# Editing a nanobody against ribosomal protein mL53

The target is large ribosomal subunit protein mL53 from Claviceps: MHTRFITKVTARFNPFSVCAKPARLFLTYLPPNARASGTSVETILLPRNTTEPSSLKVDFKDGKQLAFNCSRIPINMLVEEVERHCRALQKASDLSD

The starting nanobody, numbered sequentially along its chain, is: DVQLVESGGGLVQAGGSLRLSCAASGFTIEDGDVYWGRQAPGKGREWVSGIIGPSQNKAYASSVKGRFTISRDNAKNTLYLQMNNLKPEDTALYYCARLDDDEDPRFYWGQGTQVTVSS

Backbone model:
């Protein structure tokens, strides 16, 4: 996954929840140089008794945000949604250059 | 066999610092998610910090962010928690845990190390 167009990733999850898996895997798929390349990553561990669902939010350089309820999306679809917007931004960048 | 052994706990005054260690055996600490948790007297367990995957994605509970720093030494197969600016409410049994996410997800727990913060 390329993070050129991503400014911030925010993950919030409870490690006990099976629904945390998409958020955990997305973090694992981030390239190791993402933070050095200017992508902010914030990960918050939710309390054990929380009613808040596990979530992932991605902020892009064009100001768009994608927000996911991780109980309602598998990891492959989550990644595809993020990459689809990255591809659109790459195409716009190529046309401007 | 999977084993997690915590150390470094003790009695410290408020505002002080401690560094906890968790020596892991039976698995490679880099290969999965690892966590620090705590349990205060009369309360349920809560997660404090974690490292998700091999790329050093560090996570914190809001109550400790900015004061606690998690780290991992893959060569020593050891997890650390640097705790700064300790408060009496940080008093708890601190334990490390591994999430094994193979066929049947399961947590492996250490026995814990006691941290007591006096005012």
């Amino acid at each position: 996954m390329h993070t050129r167009f991503i400014t911030k990733v925010t993950a919030r999850f409870n490690p006990f929840s099976v629904c945390a898996k998409p958020a955990r895997l997305f973090l694992t798929y981030l390239p190791p140089n993402a933070r050095a390349s200017g992508t902010s990553v914030e990960t918050i561990l939710l309390p054990r008794n929380t009613t808040e669902p596990s979530s992932l939010k991605v902020d892009f350089k064009d100001g768009k945000q994608l927000a996911f309820n991780c109980s309602r999306i598998p990891i492959n679809m989550l990644v595809e949604e993020v990459e689809r917007h990255c591809r659109a931004l790459q195409k716009a960048s190529d046309l401007s250059d | 066999d999977v084993q997690l052994v915590e150390s470094g706990g003790g009695l410290v005054q408020a505002g002080g610092s401690l560094r906890l260690s968790c020596a892991a055996s039976g698995f490679t600490i880099e290969d999965g998610d690892v966590y620090w948790g705590r349990q205060a007297p009369g309360k349920g367990r809560e997660w404090v910090s974690g490292i998700i995957g091999p790329s050093q994605n560090k996570a914190y509970a809001s109550s400790v962010k900015g004061r606690f720093t998690i780290s991992r030494d893959n060569a020593k197969n050891t997890l650390y928690l640097q705790m700064n600016n300790l408060k009496p409410e940080d008093t708890a049994l601190y334990y490390c845990a591994r999430l094994d996410d193979d066929e049947d997800p399961r947590f492996y727990w250490g026995q814990g190390t006691q941290v007591t913060v006096s005012s």

All structures and binding effects described here are computed predictions, not measurements.

1. A59Q, L99V and F107W together are predicted to impair binding severely. In the starting binder, Ala59 in CDR2 rests against target Thr43 and Leu45, while in CDR3, Leu99 meets target Arg24 and Phe107 meets target Pro15 and Phe16. The candidate cannot be placed reliably on the target, so the harm cannot be traced to any one site.

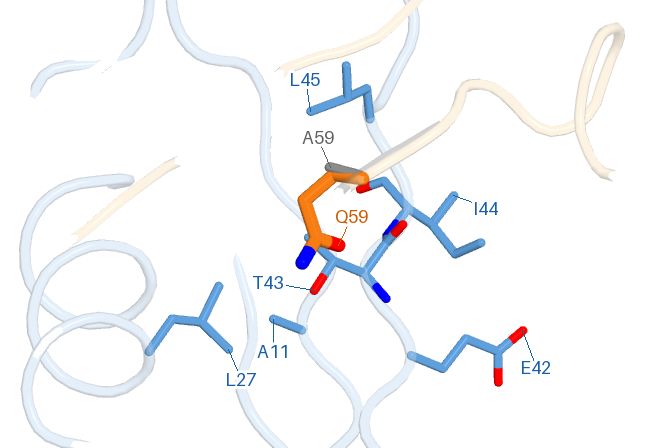
A59Q overlaid on the parent's pose near target Thr43 and Leu45, with the old side chain gray, the new one orange and target residues blue. Here and below, any dashes link polar atoms that lie close in one sampled model; the description keeps to bonds found in a majority of the models.

2. With G32Y in CDR1, predicted affinity increases. Neither residue holds a lasting contact with the target, but binder Pro105 now settles against target Phe16. Replacing a flexible glycine may help indirectly by shaping the neighboring loops. G32Y joins the parent sequence, the best design so far.

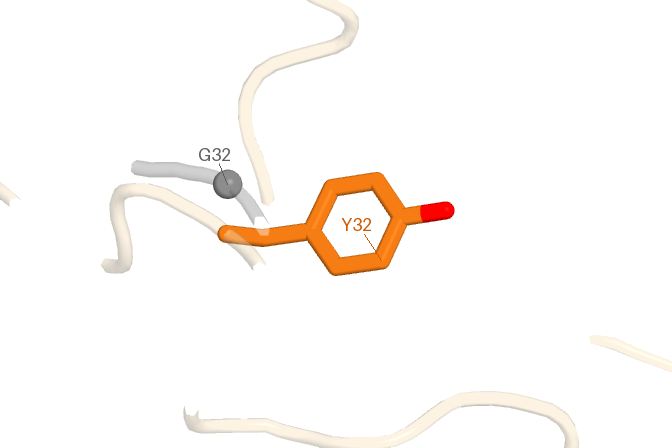
G32Y, with no target residue near enough to be drawn.

3. The candidate with Y35F, N57M and A59T is predicted to bind far worse. In the parent, Tyr35 lies against target Pro15 and Leu45, and Asn57 hydrogen-bonds to target Arg35 and the Leu27 backbone. Methionine cannot reproduce that polar pairing, and threonine may crowd Ala59's site, but without a trustworthy pose both explanations are tentative.

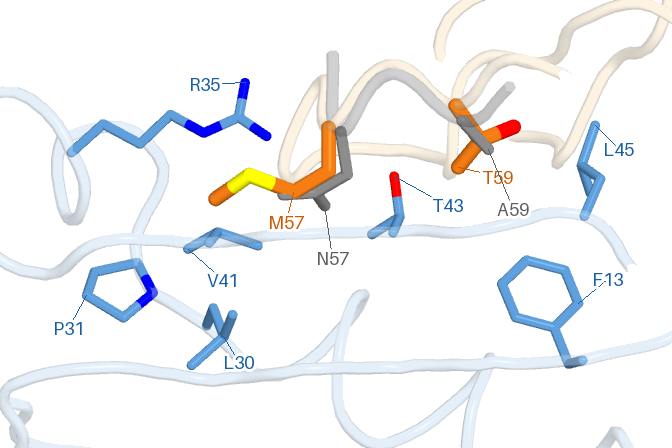
N57M and A59T near target Arg35, Thr43 and Leu45.

4. For S55W, L99W and D101W, the predicted effect is strongly negative. Binder Ser55 originally sits against target Pro32 and Leu99 against target Arg24, while Asp101 has no stable partner in this parent. Three tryptophans may be too bulky, though no dependable complex emerges to show it.

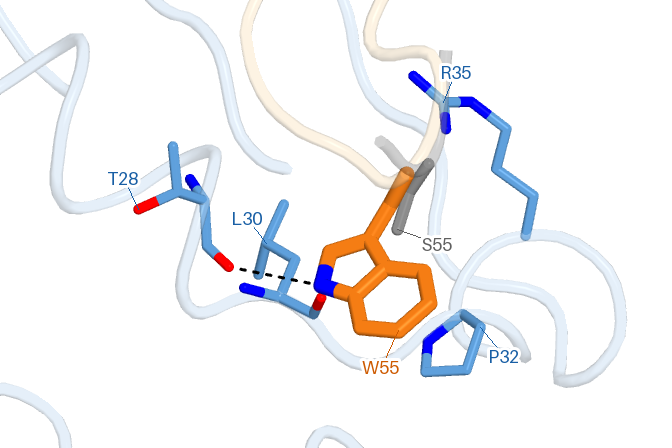
S55W near target Thr28, Leu30, Pro32 and Arg35.

5. G50I in CDR2 is far inferior by the score. Binder Gly50 only grazes target Leu45, and the isoleucine candidate has no convincing placement. A branched side chain probably lacks room here: a light contact need not mean an empty pocket.

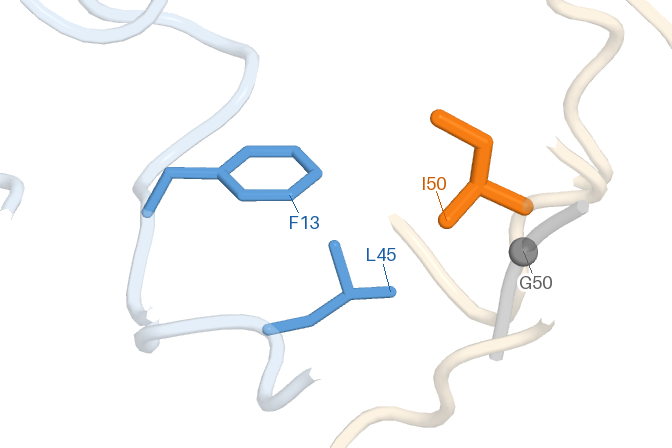
G50I beside target Phe13 and Leu45.

6. With S55R, N57L and D102Y, predicted affinity decreases sharply. The parent's Ser55 touches target Pro32, and its Asp102 brushes target Lys21. The new contacts are uncertain, but a leucine side chain cannot make Asn57's hydrogen bonds to the target, which is one plausible cost.

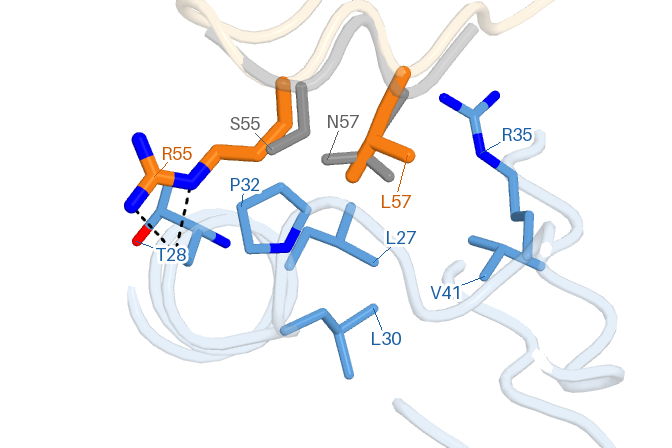
S55R and N57L near target Leu27, Pro32 and Arg35.

7. A59W is predicted to impair binding greatly. Binder Ala59 faces target Thr43 and Leu45, whose strand pairs backbone to backbone with binder Tyr60. No reliable pose results, and a large ring may prevent that close approach. The failed candidates with glutamine or threonine here also fit a need for a small residue.

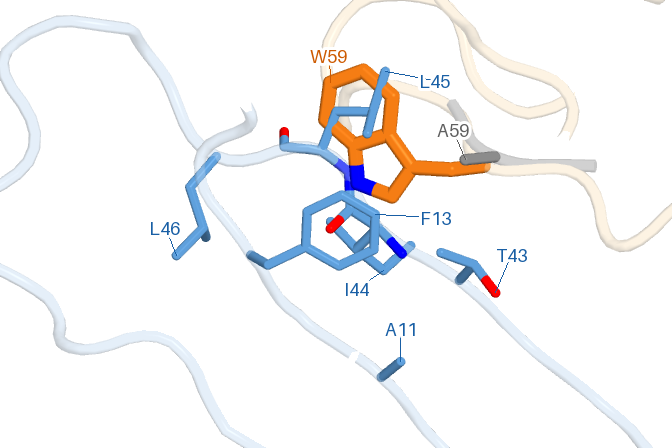
A59W overlaid on the parent's pose beside target Thr43, Ile44 and Leu45.

8. Combining D33L, D101G and P105A has a strongly negative predicted effect. Leucine removes the charge behind binder Asp33's salt bridge to target Arg24, and alanine shrinks the proline lying against target Phe16 and Val18. Binder Asp101 has no consistent contact to lose. With the pose unresolved, these contributions cannot be separated.

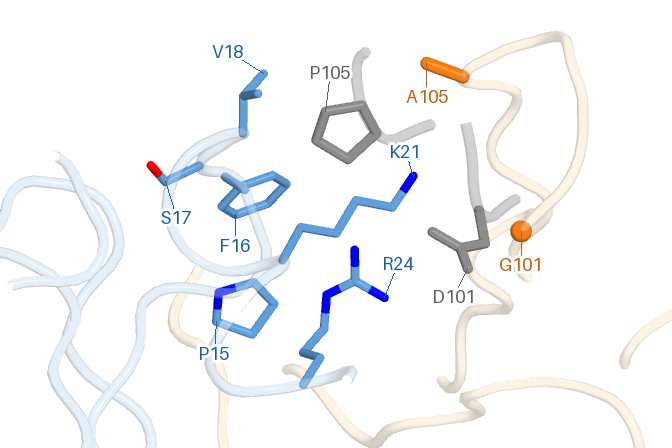
P105A and D101G overlaid on the parent's pose near target Phe16, Val18, Lys21 and Arg24.

9. D102L in CDR3 is predicted to bind worse. A faint contact with target Lys21 becomes a backbone hydrogen bond, but packing is lost between binder Asn57 and target Leu27, and between binder Pro105 and target Phe16. Those losses, or removing a negative charge near lysine, may outweigh the new bond.

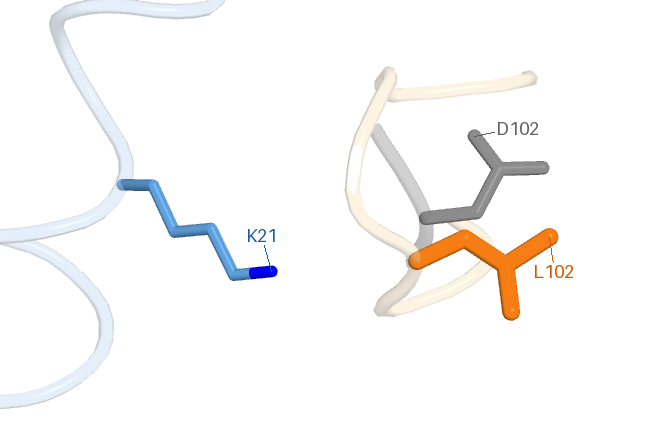
D102L beside target Lys21.

10. P54S, S55N and K58L leave predicted affinity about the same. Binder positions 54 and 55 lose touch with target Thr28 and Pro32, and binder Pro105 leaves target Phe16. Leu58 skims target Thr43, as lysine did, and also Arg35. This part of CDR2 seems tolerant, but the parent sequence still carries only G32Y.

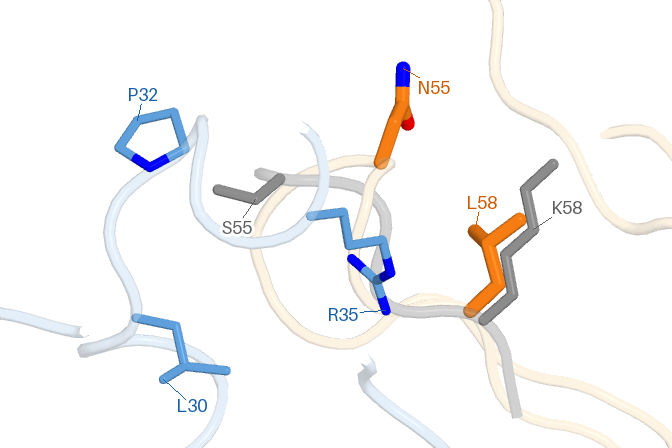
S55N and K58L near target Leu30, Pro32 and Arg35.

11. With I52W in CDR2, predicted affinity decreases. Tryptophan keeps isoleucine's contacts with target Phe13, Arg24 and Leu27, and adds hydrogen bonds to Thr28 and the Arg24 backbone. Binder Lys58 and Lys65 also gain contacts. However, binder Trp47 and Leu99 separate from target Leu45 and Arg24, and binder Asn57 loses its bond to target Leu27. The larger ring appears to disturb the surrounding fit.

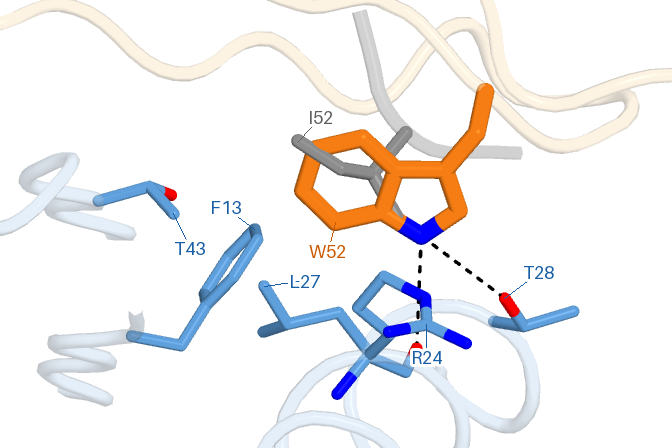
I52W among target Phe13, Arg24, Leu27 and Thr28.

12. P105Y in CDR3 is predicted to improve binding. Where proline leaned on target Phe16 and Val18, tyrosine lies along Pro15, Ser17 and Val18 and hydrogen-bonds to the backbone of Pro15 and Ser17. A ring with a polar tip seems well suited to this loop's exposed backbone. Binder Asp101 also gains packing with target Lys21, while binder Asn57 loses it with target Leu27. P105Y enters the parent sequence.

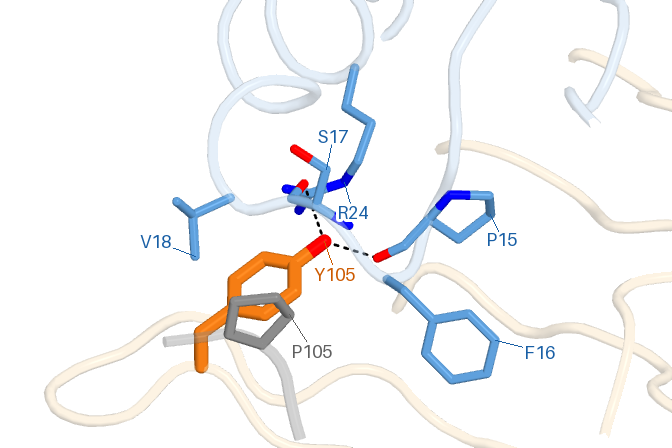
P105Y beside target Pro15, Phe16, Ser17 and Val18.

13. The candidate carrying D33Y, N57Q and Y105V is far inferior by the score. Each edit alters a polar link to the target: Asp33's salt bridge to Arg24, Asn57's bonds to Leu27 and Arg35, and Tyr105's bonds to the loop backbone. No credible pose shows which matters most.

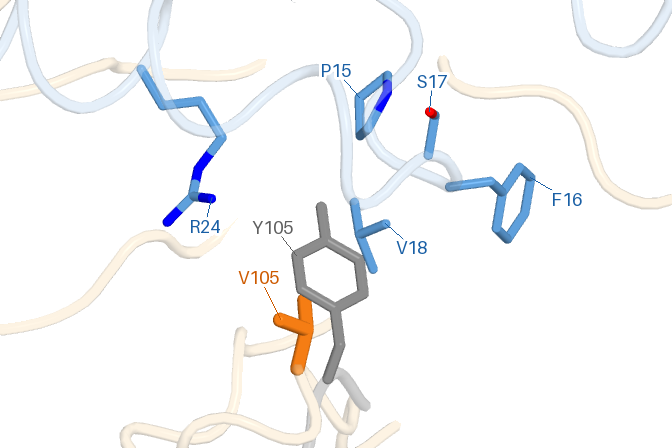
Y105V overlaid on the parent's pose near target Pro15, Ser17 and Val18.

14. Y32G, Y105L and R106S are together predicted to bind much worse. Leu105 touches target Phe16, Ser17 and Val18 but lacks tyrosine's hydrogen bonds, and binder Trp47 and Asp101 lose packing with target Leu45 and Lys21. Binder positions 32 and 106 have no persistent contacts before or after, though undoing G32Y may add to the damage.

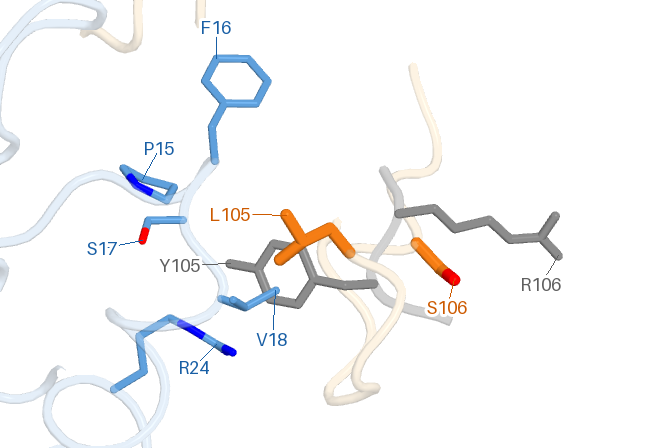
Y105L and R106S near target Phe16, Ser17 and Val18.

15. For Y105F, the predicted effect is negative. Phenylalanine rests on target Phe16 and Val18, but the bonds to the Pro15 and Ser17 backbone disappear. Because only the hydroxyl is removed, this is good evidence that tyrosine's polar tip contributes.

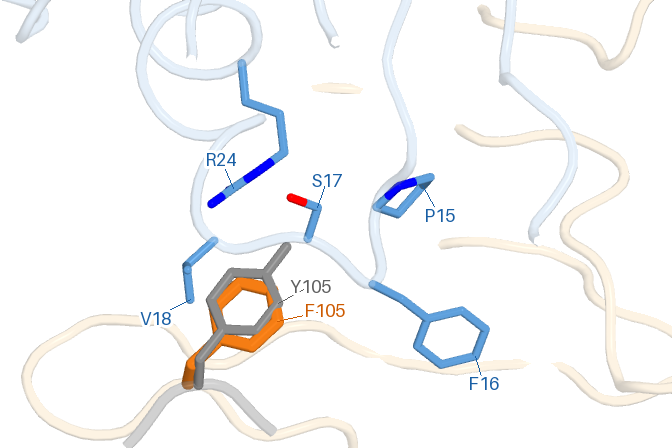
Y105F beside target Pro15, Phe16, Ser17 and Val18.

16. With Y105Q, predicted affinity decreases steeply. Glutamine keeps only the contact with target Val18, and binder Asp101 loses its packing against target Lys21. Polarity alone seems insufficient: tyrosine's rigid ring probably both covers the loop and positions the hydroxyl.

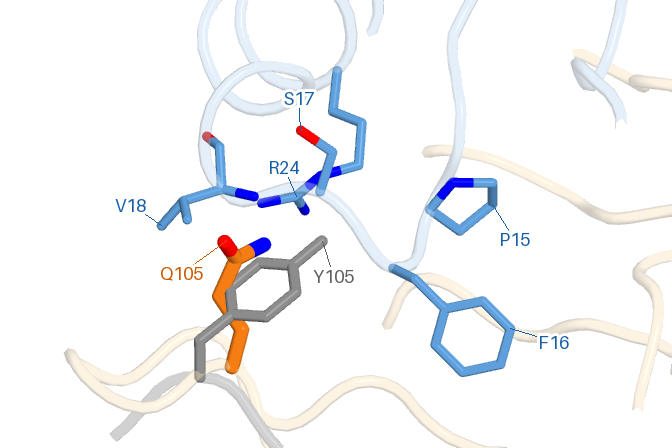
Y105Q near target Pro15, Ser17 and Val18.

17. I29L, S55N and K58N together are predicted to improve binding. Binder Ser55 made glancing contacts with target Leu30, Pro32 and Arg35, whereas Asn55 nestles against Pro32. Asn58 retains a light touch on target Thr43 and adds one on Arg35, and binder position 29 still has no regular partner. Meanwhile binder Asp101 loses its packing and salt bridge with target Lys21, and Tyr105 its packing with target Pro15. These contacts do not clearly explain the gain or single out an edit. All three are kept.

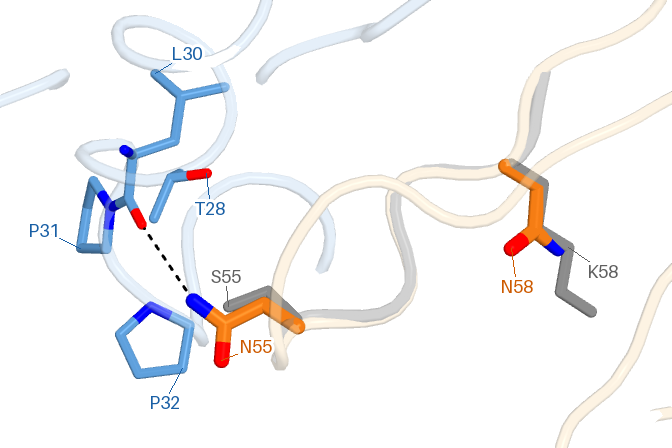
S55N and K58N near target Thr28, Leu30, Pro31 and Pro32.

The best design is candidate 17, carrying I29L, G32Y, S55N, K58N and P105Y: DVQLVESGGGLVQAGGSLRLSCAASGFTLEDYDVYWGRQAPGKGREWVSGIIGPNQNNAYASSVKGRFTISRDNAKNTLYLQMNNLKPEDTALYYCARLDDDEDYRFYWGQGTQVTVSS

It is predicted to bind far better than the starting nanobody, with moderate confidence in the modelled interface.

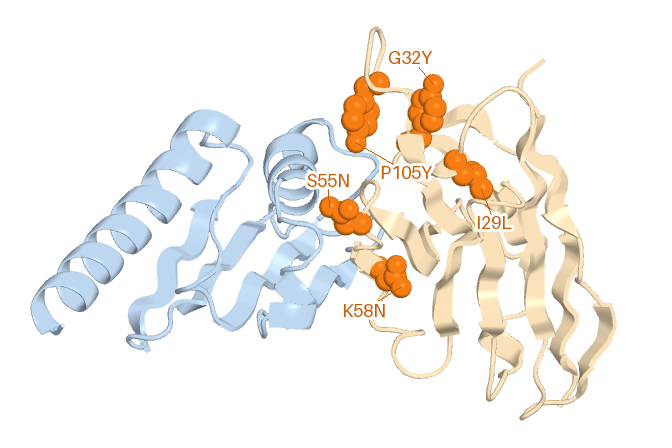
The final complex, with the target pale blue, the binder pale orange and side chains that differ from the start as orange spheres.

The predictions favor a binder that covers target Pro15 and Phe16 with aromatic residues, here Tyr35, Trp47, Phe107 and Trp109. At binder position 105 they prefer tyrosine, which combines packing with hydrogen bonds to that loop's backbone. Tyrosine is also favored over glycine at position 32, apparently indirectly.

Around target Arg24, the favored binder supplies negative charge through Asp33 and Asp101 and medium-sized hydrophobic side chains through Ile52 and Leu99, while Asn57 links target Leu27 and Arg35. Along the target's strand, binder Tyr60 pairs with the backbone and Lys65 forms a salt bridge with target Glu42. Most of these roles rest on modelled contacts rather than isolated edits.

The predictions argue against bulk at binder Gly50 and Ala59, tryptophan at 52, leucine in place of Asp102, and removing either the ring or the hydroxyl of Tyr105.